# Designing a minibinder against a DUF2383 domain-containing protein

The target is a DUF2383 domain-containing protein from Seonamhaeicola.

Target sequence: MKNVTHIVEKLNDLLILSEEVENTYVKVSEKLKFTDNIAYSKKIGAERGKFVQFLKKELDKIDKGGETTLALKRRNHLIRTNYKKYFKIGNDLDFLEKVYEMEVLSVNKYDDLLSQINLPLTLCRMLLKQRDSIQARLHVIERGEPIMASSY

Starting binder: MSDREKARAHVAVALRLIPPGGGEKRAEVRRILRDFESGKIDYQTYRIALARFAVESWSAEAGSRLNDFM

The two are predicted to dock like this:
Amino acid sequence: MKNVTHIVEKLNDLLILSEEVENTYVKVSEKLKFTDNIAYSKKIGAERGKFVQFLKKELDKIDKGGETTLALKRRNHLIRTNYKKYFKIGNDLDFLEKVYEMEVLSVNKYDDLLSQINLPLTLCRMLLKQRDSIQARLHVIERGEPIMASSY
Amino acid sequence: MSDREKARAHVAVALRLIPPGGGEKRAEVRRILRDFESGKIDYQTYRIALARFAVESWSAEAGSRLNDFM
Repeated sequence: MKNVTHIVEKLNDLLILSEEVENTYVKVSEKLKFTDNIAYSKKIGAERGKFVQFLKKELDKIDKGGETTLALKRRNHLIRTNYKKYFKIGNDLDFLEKVYEMEVLSVNKYDDLLSQINLPLTLCRMLLKQRDSIQARLHVIERGEPIMASSY
Repeated sequence: MSDREKARAHVAVALRLIPPGGGEKRAEVRRILRDFESGKIDYQTYRIALARFAVESWSAEAGSRLNDFM
């Protein structure tokens, strides 16, 4: 009984973070100057948008009637405000560092949800797939490899 | 109940859910527990490793029973 409420809260937290991550990619794609950073932001922003839509659907399935989400409304506002401040990417020189910090938080939020009891296996499978996609991108940055496969 | 006690209890249930002939699966579950108990991975990493193993190794019904005990 209490575990369902915890799953809904953690799924909500992941959704809020994921929405603000997507919004950040959209914003920087419109203001950055380096071609690879713009292309990366557009491509990955679209991918994160797909993840957001999945998370919304799953939250709606589990939080029937929206009772837990409604109860979190004020908390969600504070969380979004903090993410908007934290995720500011001002220029191309800071881009990779800020993306790395933002997506480490993403993986941490996925892991926080994935460690909960009573997750359906179909949900676990999709969450792991999304998490591993993000983790793979972090490894590319850690290795110093080009973020876009073709600079041509 | 401590994270060690929870992990051992959960593994005991997981081992009972693996049918005869599942020695490779049992060995993997025991390895994940040993990694946690030796400090190689923390409790959160242990839970995710076991969830990943369940997704890859069990039917949806068997994996759901394992998740019920985590």

All structures and outcomes described here come from computation, and none has been measured in an experiment.

Step 1. Changing the binder's valine 55 to leucine is predicted to destabilize the complex. Val55, in helix 3, nestles among the target's Leu121, Cys124, Arg125 and Leu128, and its backbone hydrogen-bonds to Arg125. The variant has no reliable pose, perhaps because leucine is too long for this spot. The starting design remains the current lead.

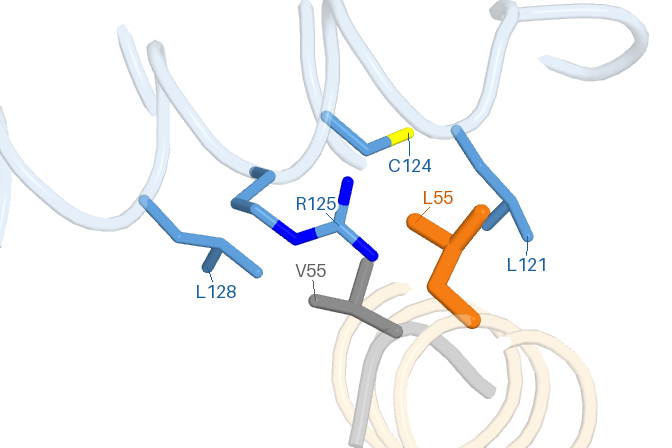
Valine 55 to leucine, overlaid on the lead's pose, with the old side chain gray, the new one orange, and target Leu121, Cys124, Arg125 and Leu128 blue. Each close-up shows one of several predicted models, with close polar atoms joined by dashes; only those that persist from model to model count as bonds in the text.

Step 2. Aspartate 68 to threonine renders the binder neither more nor less potent in predicted binding. Either side chain, projecting from helix 4, only grazes the target's Asn118, so the negative charge seems to contribute little. The substitution is not kept.

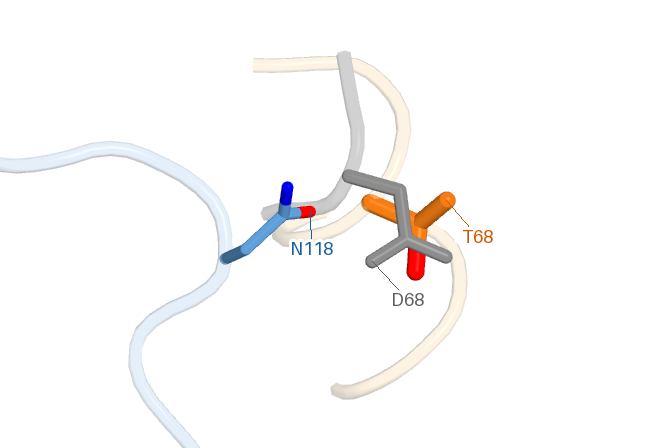
Aspartate 68 to threonine, beside target Asn118.

Step 3. After proline 19 to alanine, glutamine 44 to lysine and arginine 47 to tyrosine, the modelled interface is about as stable as before. Loop position 19 makes no consistent target contact either way. In helix 3, Lys44 keeps glutamine's contact with target Asp111, loses Ser115 and adds a salt bridge to Asp112. Tyr47 lies against target Ser115 and Gln116 but lacks arginine's hydrogen bond to the Ser115 backbone, and the binder's Val55 loses its hydrogen bond too. Gains and losses may cancel, and the lead stands.

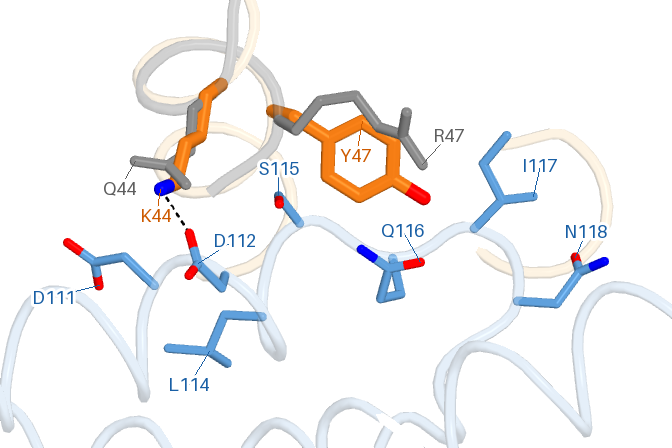
Arginine 47 to tyrosine and glutamine 44 to lysine, with target residues including Asp111, Asp112, Ser115 and Gln116.

Step 4. Together, isoleucine 48 to arginine, asparagine 67 to tryptophan and aspartate 68 to lysine are predicted to destabilize the complex. In the lead, Ile48 of helix 3 rests on target Asp111, Leu114 and Ser115, while Asn67 of helix 4 hydrogen-bonds to the target backbone at Asn118 and Leu119. The variant's placement is uncertain. Losing a hydrophobic side chain or a small polar one could each hurt, but the effects cannot be separated, and all three substitutions are dropped.

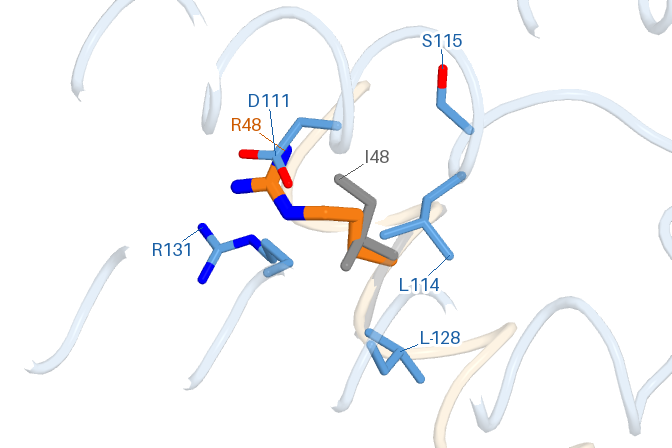
Isoleucine 48 to arginine, overlaid on the lead's pose near target Asp111, Leu114, Ser115, Leu128 and Arg131.

Step 5. Glutamine 44 to histidine is expected to make the binder less potent at binding the target. Gln44 lies against target Asp111 and Ser115, where a shorter, stiffer side chain may fit less comfortably. No dependable structure emerges to check that idea, and glutamine stays.

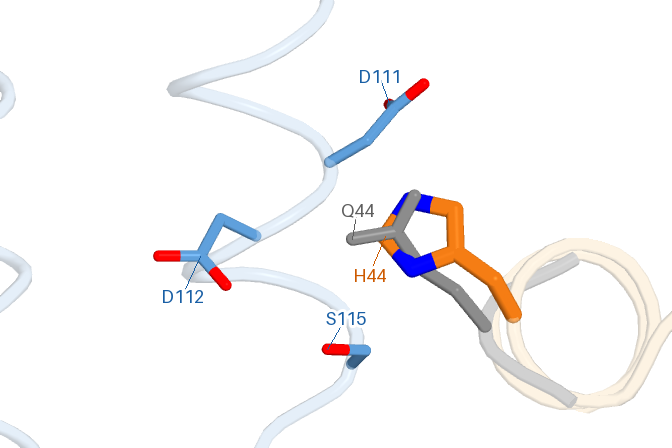
Glutamine 44 to histidine, with target Asp111, Asp112 and Ser115.

Step 6. The computed interface after methionine 70 to valine is plausibly as stable as before. At the binder's C-terminal tip, methionine just brushes target Ile117, whereas valine settles against it. The closer contact brings no evident benefit, so the lead is unchanged.

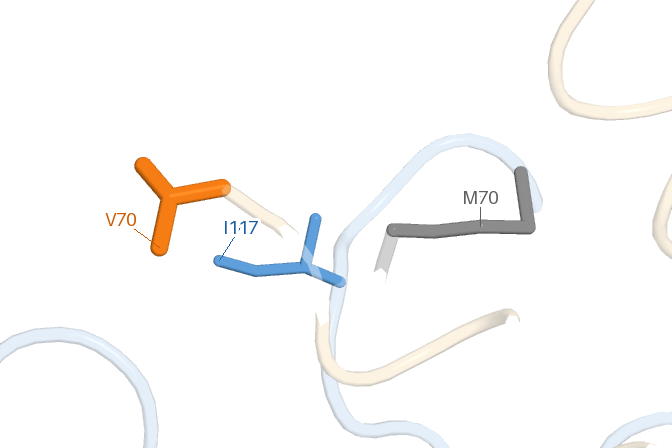
Methionine 70 to valine beside target Ile117, with the old binder overlaid on the new pose.

Step 7. The predicted outcome of arginine 47 to proline is a less stable complex. The substitution removes the side chain that hydrogen-bonds to the target's Ser115 backbone, and the variant cannot be placed with confidence. Proline also lacks the amide hydrogen a helix relies on, so it may distort helix 3. It is not kept.

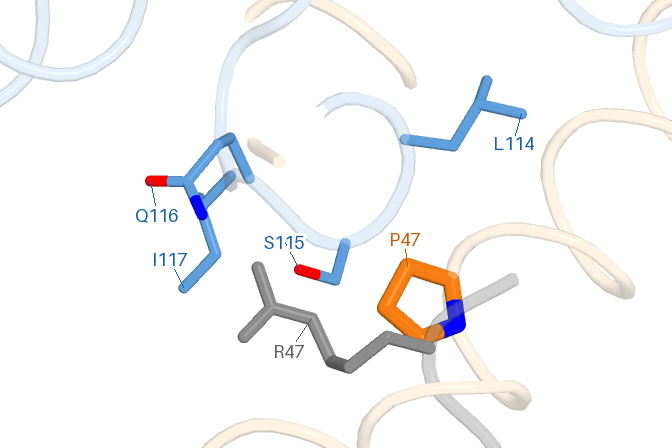
Arginine 47 to proline, with target Leu114, Ser115, Gln116 and Ile117.

Step 8. Combining arginine 47 to glutamate, asparagine 67 to histidine and aspartate 68 to glutamate lowers the binder's predicted potency. The side chains of Arg47 and Asn67 hydrogen-bond to the target backbone, at Ser115 and Leu119 respectively, and replacing both may loosen two attachment points. Without a trustworthy pose, no single substitution can be blamed. The lead stays as it is.

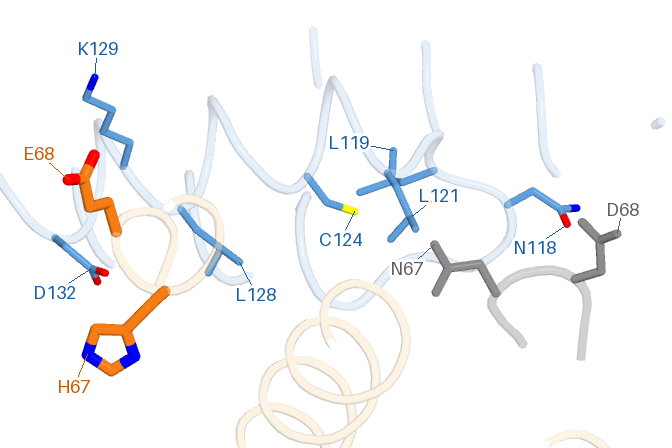
Asparagine 67 to histidine and aspartate 68 to glutamate, overlaid on the lead's pose, with target residues including Asn118, Leu119 and Leu121.

Step 9. With glutamine 44 to methionine, isoleucine 48 to lysine and tryptophan 58 to serine, the modelled interface is plausibly less stable. Trp58, in a binder loop, hardly reaches target Leu121, while the other two positions sit directly on target Asp111 and Ser115. As in step 4, a positive charge replaces the isoleucine beside target Leu114 and the pose becomes uncertain, which is suggestive but does not isolate the cause. The set is discarded.

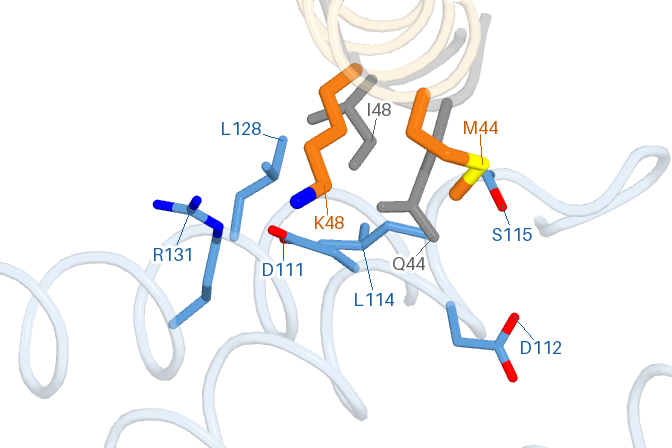
Isoleucine 48 to lysine and glutamine 44 to methionine, overlaid on the lead's pose, with target residues including Asp111, Leu114 and Ser115.

Step 10. Arginine 47 to phenylalanine is predicted to stabilize the complex. Phe47 gives up the hydrogen bond to target Ser115 but spreads across Ser115, Gln116 and Ile117. Elsewhere, the binder's Asn67 gains contact with target Leu121, and its Val55 loses the hydrogen bond to target Arg125. Broader packing by a nonpolar ring appears to outweigh the lost bonds. This variant becomes the current lead.

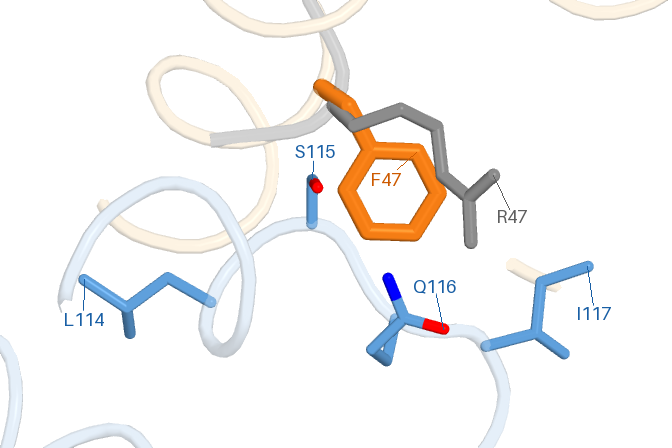
Arginine 47 to phenylalanine, with target Leu114, Ser115, Gln116 and Ile117.

Step 11. Alanine 54 to valine renders the binder far less potent in the prediction. Ala54, in helix 3, only skims target Leu121, and the variant has no well-defined pose, so contacts do not explain the size of the drop. Valine's branched side chain may crowd its neighbors or suit the helix poorly. Alanine is retained.

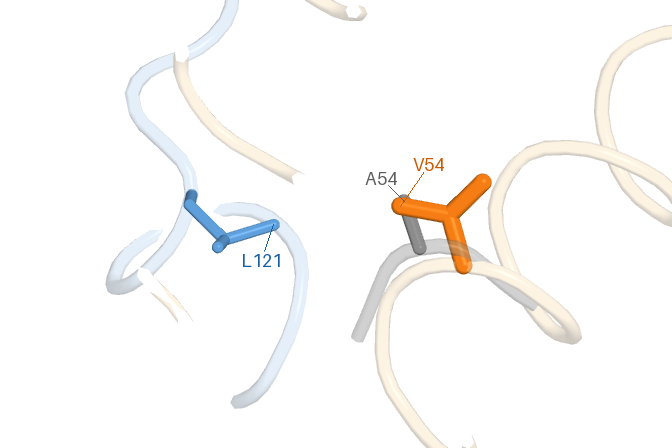
Alanine 54 to valine, beside target Leu121.

Step 12. The interface after serine 64 to valine is computed to be less stable. Ser64, in helix 4, makes only glancing contact with target Leu121. Valine might seem a natural partner for leucine, yet no convincing bound arrangement results, possibly because branching next to the backbone is awkward here. The lead keeps serine.

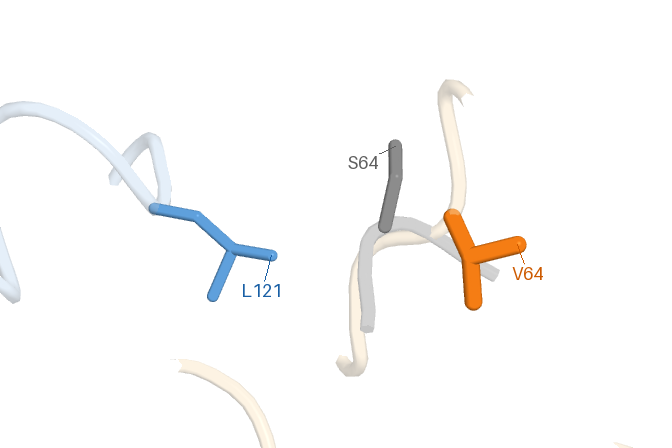
Serine 64 to valine, beside target Leu121.

Step 13. Phenylalanine 47 to histidine destabilizes the predicted complex. Histidine's smaller, more polar ring probably cannot match phenylalanine's coverage of target Ser115, Gln116 and Ile117, although the variant's own contacts are unresolved. Phe47 stays.

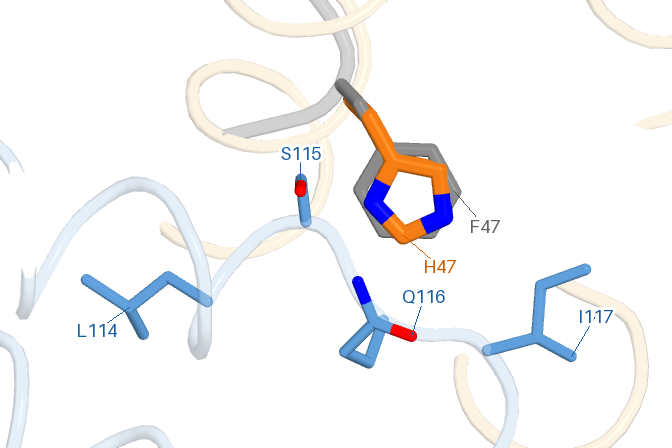
Phenylalanine 47 to histidine, with target Leu114, Ser115, Gln116 and Ile117.

Step 14. Glutamine 44 to serine is expected to leave the binder much less potent. In the current lead Gln44 leans on target Asp111, and serine may simply be too short to do the same. The variant finds no clear position on the target and is set aside.

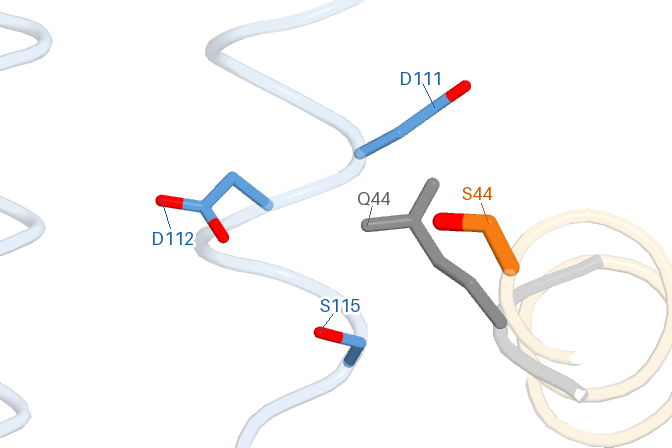
Glutamine 44 to serine, with target Asp111, Asp112 and Ser115.

Step 15. After serine 64 to glutamate, the modelled interface is plausibly more stable. Glu64 presses against target Leu121, which serine scarcely reaches. Its methylene groups likely supply the packing while the charged tip stays in water, and glutamate also favors helices more than serine or valine does. Glu64 joins Phe47 in the current lead.

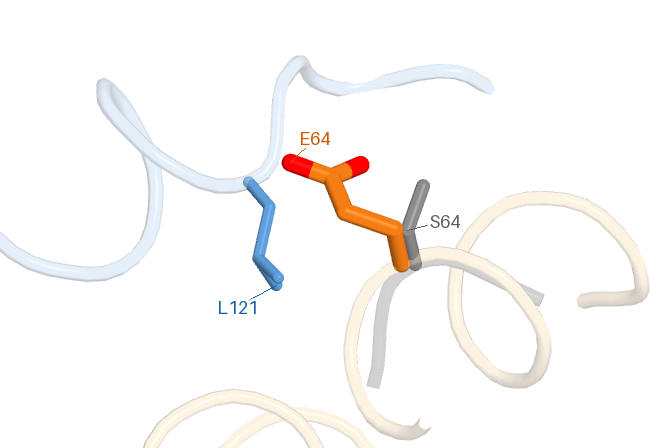
Serine 64 to glutamate, beside target Leu121.

Step 16. Glutamine 44 to lysine, tryptophan 58 to methionine and asparagine 67 to leucine together are predicted to stabilize the complex greatly. In the lead, Gln44 now touches target Asp111 and Ser115 and hydrogen-bonds to Asp112; lysine keeps the packing and turns that bond into a salt bridge. Leu67 loses asparagine's hydrogen bond to the target's Leu119 backbone but gives target Leu121 a hydrophobic partner. Position 58 has no lasting target contact before or after. Meanwhile, binder Val55 loses touch with target Leu121, and binder Glu56 comes near the like-charged target Asp132. The salt bridge also appears in step 3 without a net gain, so the credit belongs to the combination, which becomes the current lead.

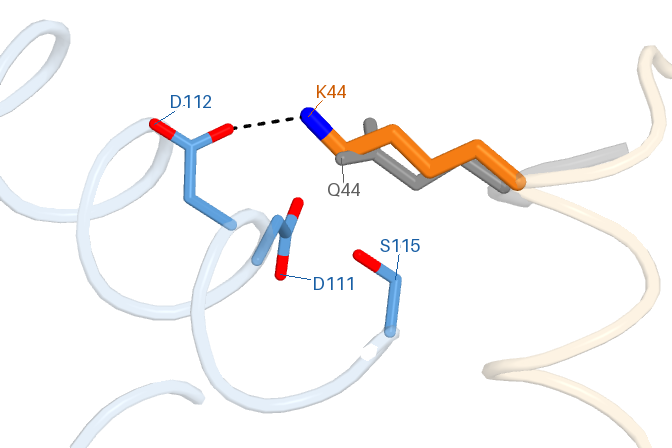
Glutamine 44 to lysine, with target Asp111, Asp112 and Ser115.

Step 17. Glutamate 64 to tyrosine renders the binder far less potent in predicted binding. Despite its size, tyrosine makes only marginal contact with target Leu121, where glutamate packs. The rigid ring may be unable to follow the path of the flexible chain. Glu64 is kept.

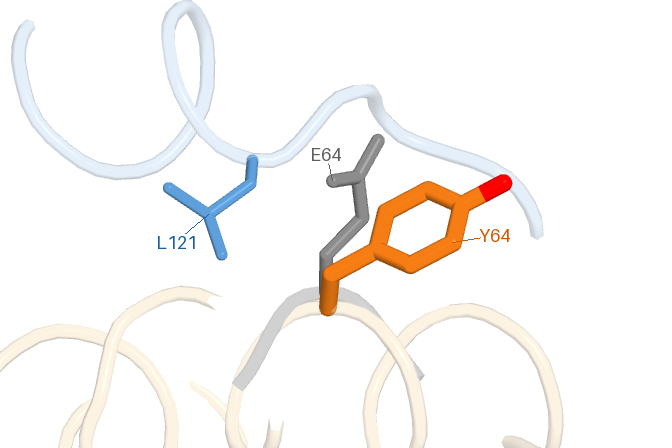
Glutamate 64 to tyrosine, beside target Leu121.

The best design overall is the lead from step 16, which is predicted to bind far better than the start. It carries Lys44, Phe47, Met58, Glu64 and Leu67, and its interface is modelled with confidence.

Final binder: MSDREKARAHVAVALRLIPPGGGEKRAEVRRILRDFESGKIDYKTYFIALARFAVESMSAEAGERLLDFM

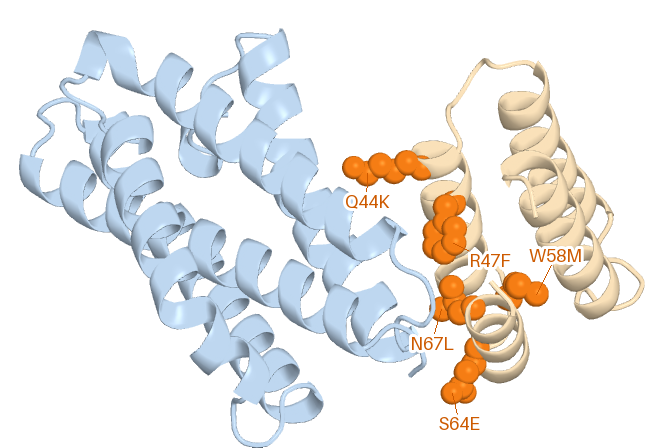
The final complex, with the target pale blue, the binder pale orange and the side chains that differ from the start as orange spheres.

Against this target, the predictions favor an interface carried by binder positions 44, 47, 48, 52 and 55 in helix 3, supported by 64 and 67 in helix 4. Position 44 suits a long, flexible polar side chain, glutamine or lysine, facing target Asp111 and Asp112. Position 47 does best with a nonpolar aromatic ring across target Ser115 to Ile117. Ile48 and Val55 supply compact hydrophobic contacts to target Leu114 and Leu128 respectively. Arg52, which is never varied, rests on target Leu128 and forms a salt bridge with Asp132. Around target Leu121, the favored side chains are glutamate at 64 and leucine at 67, though leucine is tested only in combination.

The predictions argue against histidine or serine at 44, proline or histidine at 47, valine at 54, leucine at 55, and valine or tyrosine at 64. A positive charge at 48 also looks unfavorable, with the caveat that it is never tried alone. Even positions with little target contact deserve care, since a modest change at 54 or 64 is enough to weaken predicted binding.